Substitutions in a nanobody designed against ribonuclease VapC

The target, ribonuclease VapC from Halobacteriales: MLFLDTSAILAYKRDESDAVSYLDDNEPWFTSTICIYEFVNGAMWRDDISAHVARQSIGGVRSIDLSETVAMEAARIQNELRHGGDEMSVRDLLIAATARSTGAELVVADEDFETEYLTDLMTVTNLRN

The starting binder, a 118-residue nanobody: QVQLVESGGGLVQPGGSLRLSCVASGFTDGVSAVNWFRQAPGKEREFVAGVIFQFPITYYADSVKGRFTVSRDDAKNTVYLQMNSLKPEDTGVYYCKRDPTKKKDELWGQGTQVTVSS

The site on the target draws on helices (Thr69, Val70, Arg100, Ser101, Thr102), strands (Phe30, Arg62, Ile64) and loops (Met1, Glu27, Pro28, Ser67, Gly103, Thr123), mixing hydrophobic surface with polar and charged groups. Residues are numbered sequentially along each chain, not by an antibody scheme.

Every structure and effect on binding here is a prediction model's plausible guess, and none has been measured. Each variant is made from the running best, initially the starting design, which cannot be placed on the target with confidence.

1. T101V likely disfavors complex formation. The substitution trades a hydroxyl for a methyl group in the binder's CDR3. Neither version has a reliable pose, so contacts cannot explain the loss. The starting design stays.

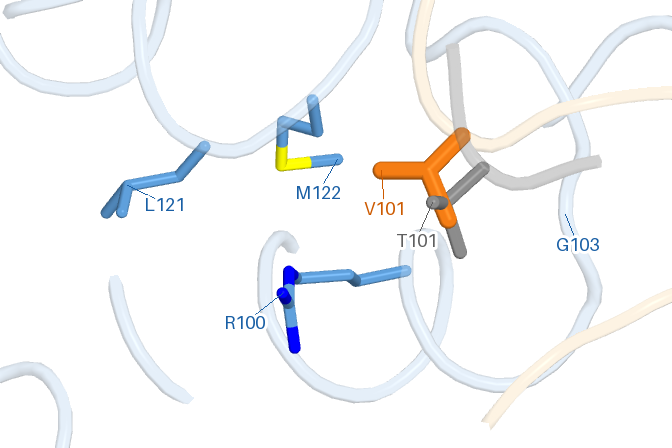
T101V near target Arg100, Gly103, Leu121 and Met122, with the old side chain gray, the new one orange and target residues blue. In every panel, a dashed line is a polar contact in that particular model; only those that persist from model to model count as bonds in the text.

2. In the F55H variant, predicted recognition of the target is greatly improved over the running best. The binder now has a defined pose, in which His55 of CDR2 rests against target Ile64 and hydrogen-bonds to target Ser101. Histidine keeps a flat ring while adding nitrogens that phenylalanine lacks, which plausibly suits a spot where hydrophobic and polar groups meet. F55H is carried forward.

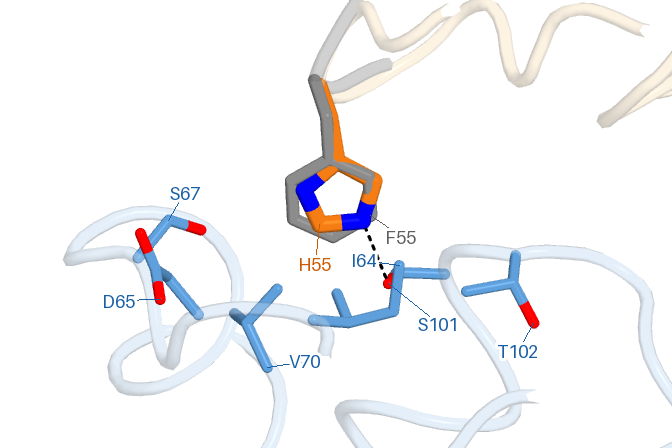
F55H among target Ile64, Ser67, Val70 and Ser101.

3. Once S32L/D99Y is made, the binder is expected to grip the target far more tightly than the running best does. In CDR1, Ser32 only grazes the target from Arg100 to Gly103, whereas Leu32 settles against Thr102 and Gly103. In CDR3, Tyr99 keeps the contact Asp99 makes with target Met1 and also reaches Gly103. Elsewhere, binder Asn35 gains target Pro28, while binder Gln54 eases away from target Ser101. The larger, more hydrophobic side chains probably cover this patch better, though neither can be credited alone. Both are kept.

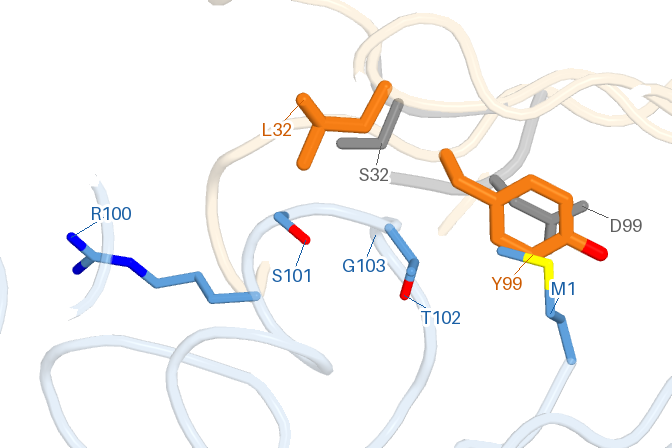
S32L/D99Y with target Met1 and the stretch from Arg100 to Gly103.

4. With P100T/T101A in CDR3, the modelled interaction is essentially undisturbed. Binder position 100 just brushes target Gly103 as either residue. Binder Thr101 has no consistent partner, but Ala101 lies against target Arg100 and hydrogen-bonds through its backbone to target Thr123, as does binder Lys103. The added contacts bring no clear benefit, and the pair is not adopted.

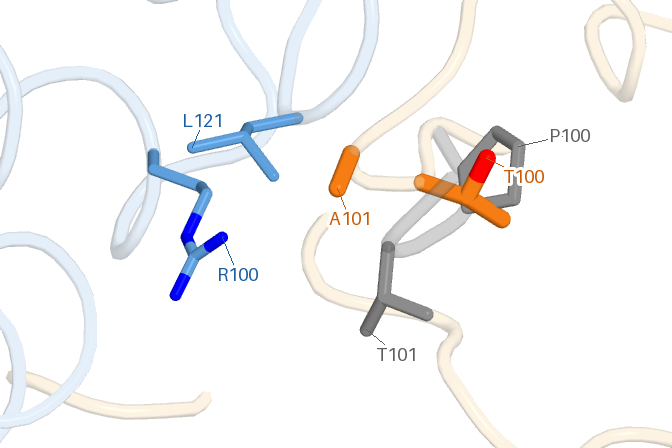
P100T/T101A beside target Arg100 and Leu121.

5. L32Y/N35H likely disfavors complex formation, and strongly. Both CDR1 residues touch more of the target: Tyr32 adds Arg100 and Ser101 to leucine's partners, and His35 meets Met1 as well as Pro28. The rings may be too bulky to sit comfortably, but the contacts alone do not explain the loss or show which substitution causes it. Both are dropped.

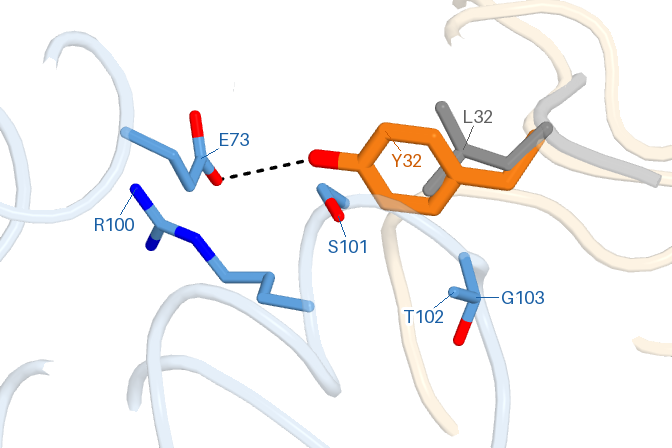
L32Y with target Glu73 and Arg100 through Gly103.

6. In the A33N/I52V variant, computed recognition is much poorer than in the running best. Beforehand, Ala33 in CDR1 sits against target Met1, and Ile52 in CDR2 against target Phe30 and Thr102. Afterward, the binder has no dependable placement. A larger polar group beside methionine could fit badly, as could a shortened side chain over phenylalanine, but their effects cannot be separated. Ala33 and Ile52 stay.

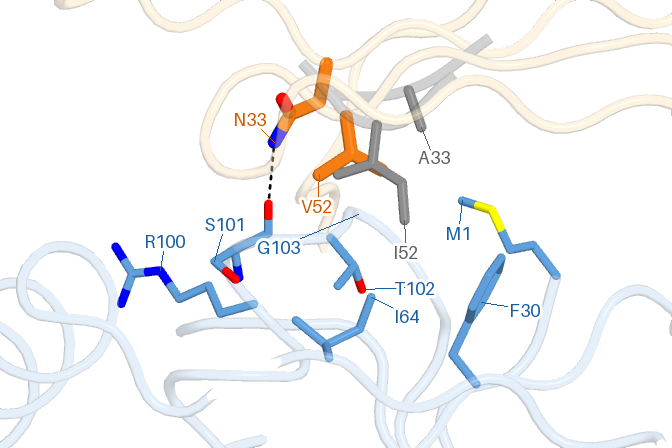
A33N/I52V near target Met1, Phe30, Ile64 and Thr102.

7. Once N35E/E106R is made, the binder is predicted to hold the target more loosely than the running best does. Where binder Asn35 leans on target Pro28, Glu35 forms a salt bridge with target Arg62. In CDR3, Glu106 has no lasting contact, and Arg106 only skims target Glu27. The binder also docks differently, so the salt bridge may come at the expense of the earlier fit. The running best stands.

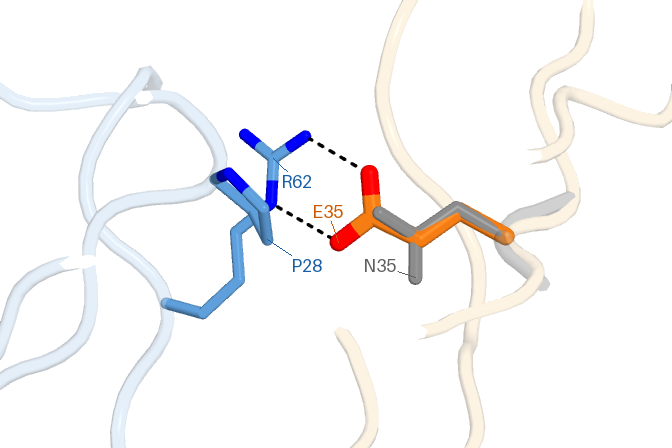
N35E with target Pro28 and Arg62, the earlier binder overlaid on the variant's pose.

8. With T101A alone, the predicted interaction is about the same. Neither threonine nor alanine at this CDR3 position holds on to the target, suggesting that the contacts of Ala101 in variant 4 depend on the neighboring substitution. The binder keeps Thr101.

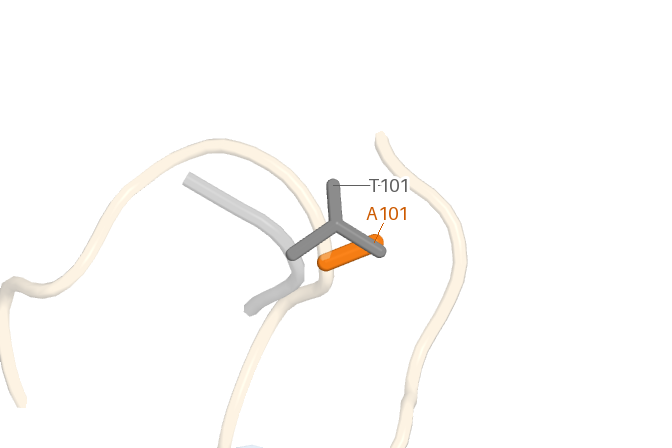
T101A, with no target residue near enough to draw.

9. L32P/E106N likely leaves complex formation largely unaffected. Binder Pro32 retains leucine's contact with target Gly103 but gives up Thr102, while binder position 106 remains without a regular partner. Contact between position 32 and Thr102 thus appears dispensable, at least in this pairing. Neither substitution is carried forward.

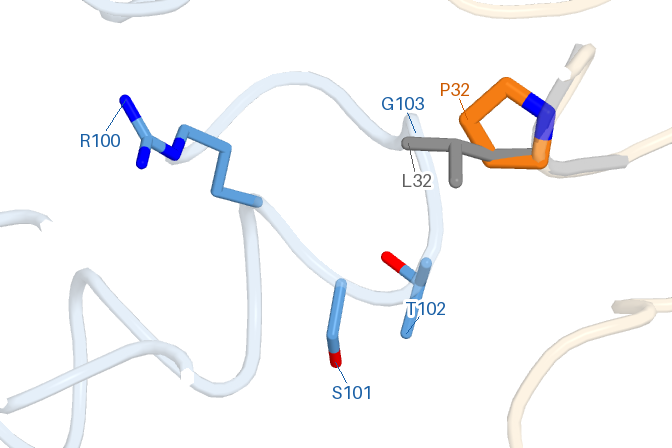
L32P beside target Arg100, Ser101, Thr102 and Gly103.

10. In the P100T variant, modelled recognition is roughly equal to that of the running best. Like proline, binder Thr100 only grazes target Gly103. Nearby in CDR3, Thr101 now meets target Arg100, and Lys103 gains a backbone hydrogen bond to target Thr123. Removing proline's constraint may let the loop rearrange, but as in variant 4 there is no net gain, and Pro100 stays.

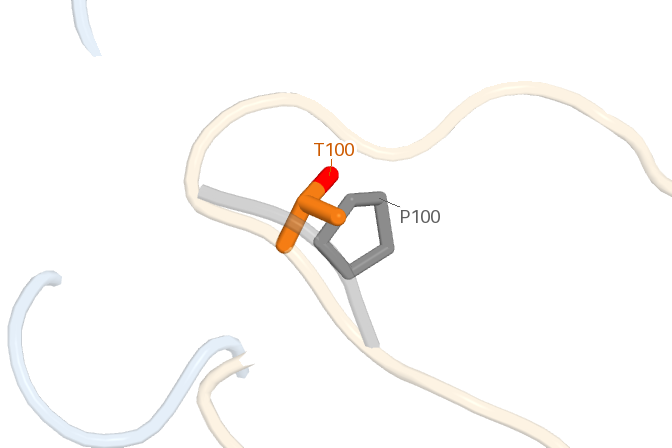
P100T, with no target residue within drawing range.

11. Once Q54L is made, the binder is expected to grip about as tightly as the running best does. Gln54 in CDR2 lightly touches target Thr69 and Ser101, and Leu54 presses more fully against both. These partners carry hydroxyl groups, so covering them with hydrocarbon may offer little reward. Gln54 is retained.

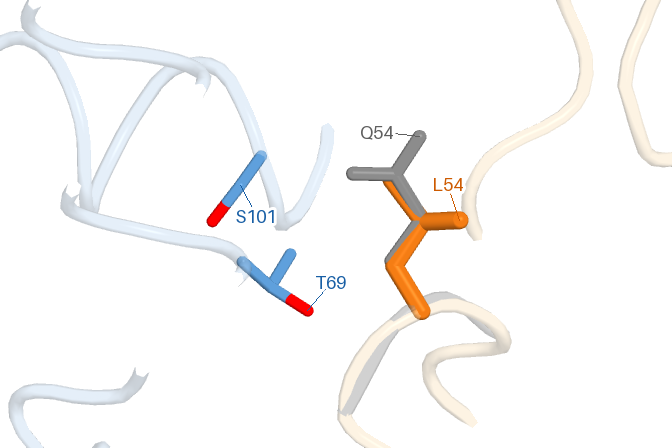
Q54L next to target Thr69 and Ser101.

12. Due to Y59I/K103L, the predicted interaction is severely undermined. In the running best, Tyr59 of CDR2 spans target Pro28, Phe30 and Arg62, and Lys103 of CDR3 lies against target Thr123. The variant cannot be positioned reliably. Losing the broad aromatic ring is a plausible cause, although replacing the long, charged lysine may also matter. Both substitutions are discarded.

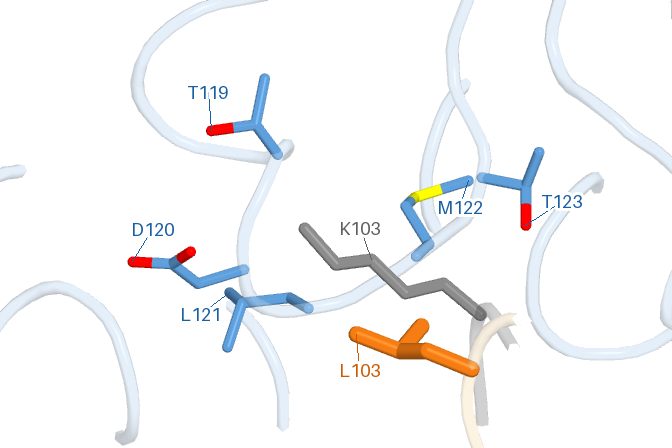
K103L near target Thr119 through Thr123, the variant overlaid on the earlier design's pose.

13. N35F likely disfavors complex formation by a wide margin. Binder Phe35 extends beyond asparagine's partner, target Pro28, to target Met1 and Phe30. Binder Phe37 and Phe47 gain target Pro28 and Arg62 respectively, but binder Ala33 loses Met1. This variant isolates position 35, and suggests that extra bulk there disturbs the surrounding fit even as it adds contacts. Asn35 stays.

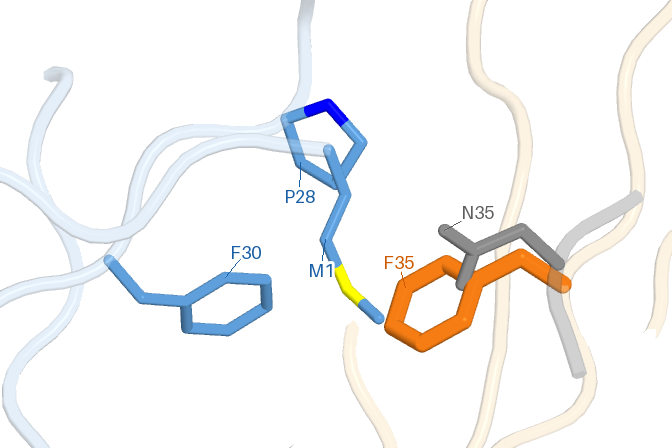
N35F among target Met1, Pro28 and Phe30.

14. In the H55Y/Y59V variant, recognition is predicted to be far poorer than in the running best. In CDR2, Tyr55 preserves histidine's contact with target Ile64 and its hydrogen bond to Ser101, but Val59 reaches only target Phe30, losing Pro28 and Arg62. The pose shifts: binder Ala33 and Asn35 leave their partners, and binder Tyr60 loses its backbone hydrogen bond to target Arg62. Together with variant 12, this points toward the loss of Tyr59, though neither variant isolates it. The pair is rejected.

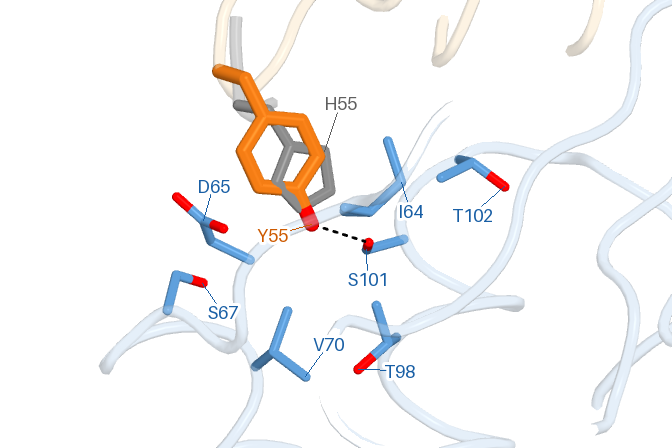
H55Y among target Ile64, Val70, Thr98 and Ser101.

15. Once L32I/N35E is made, the binder's computed grip is looser than that of the running best. In CDR1, Ile32 meets target Met1 instead of Thr102 and Gly103, and Glu35 exchanges target Pro28 for a salt bridge with Arg62. As in variant 7, the binder takes another pose, making the shared glutamate the likelier cause. Neither substitution is kept.

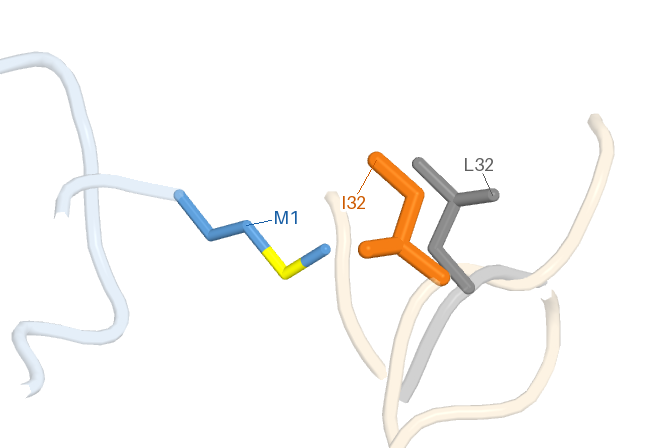
L32I beside target Met1, the earlier binder overlaid on the variant's pose.

The best design overall is variant 3, which carries S32L/F55H/D99Y. It has a confidently modelled interface and is predicted to bind far better than the start.

Its sequence: QVQLVESGGGLVQPGGSLRLSCVASGFTDGVLAVNWFRQAPGKEREFVAGVIFQHPITYYADSVKGRFTVSRDDAKNTVYLQMNSLKPEDTGVYYCKRYPTKKKDELWGQGTQVTVSS

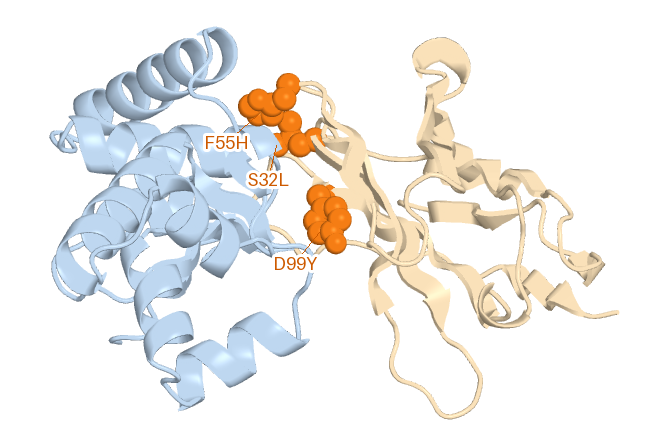
The whole final complex, with the target pale blue, the binder pale orange and the side chains of S32L/F55H/D99Y as orange spheres.

The predictions favor a binder that covers this target's hydrophobic patches and meets the polar groups at their edges. In CDR2, the clearest preference is at position 55, for a ring such as histidine that can rest on target Ile64 and hydrogen-bond to target Ser101. The predictions also favor keeping aliphatic Ile52 over target Phe30 and Thr102, and aromatic Tyr59 across target Pro28, Phe30 and Arg62. Binder Leu32 and Tyr99, favored as a pair, supply nonpolar surface around target Met1, Thr102 and Gly103, while compact Ala33 and Asn35 fit against target Met1 and Pro28. Further support comes from framework Phe47 on target Glu27 and Pro28, the backbone of framework Tyr60 on target Arg62, and CDR3 Lys103 on target Thr123.

The predictions argue against a ring or a glutamate at binder position 35 and, on evidence from paired substitutions only, against shrinking positions 52 and 59 or enlarging position 33. The substitutions tried at binder positions 54, 100, 101 and 106 offer no gain. Extra contacts or a new salt bridge are not in themselves a reason to expect tighter binding, especially when they displace the fit already there.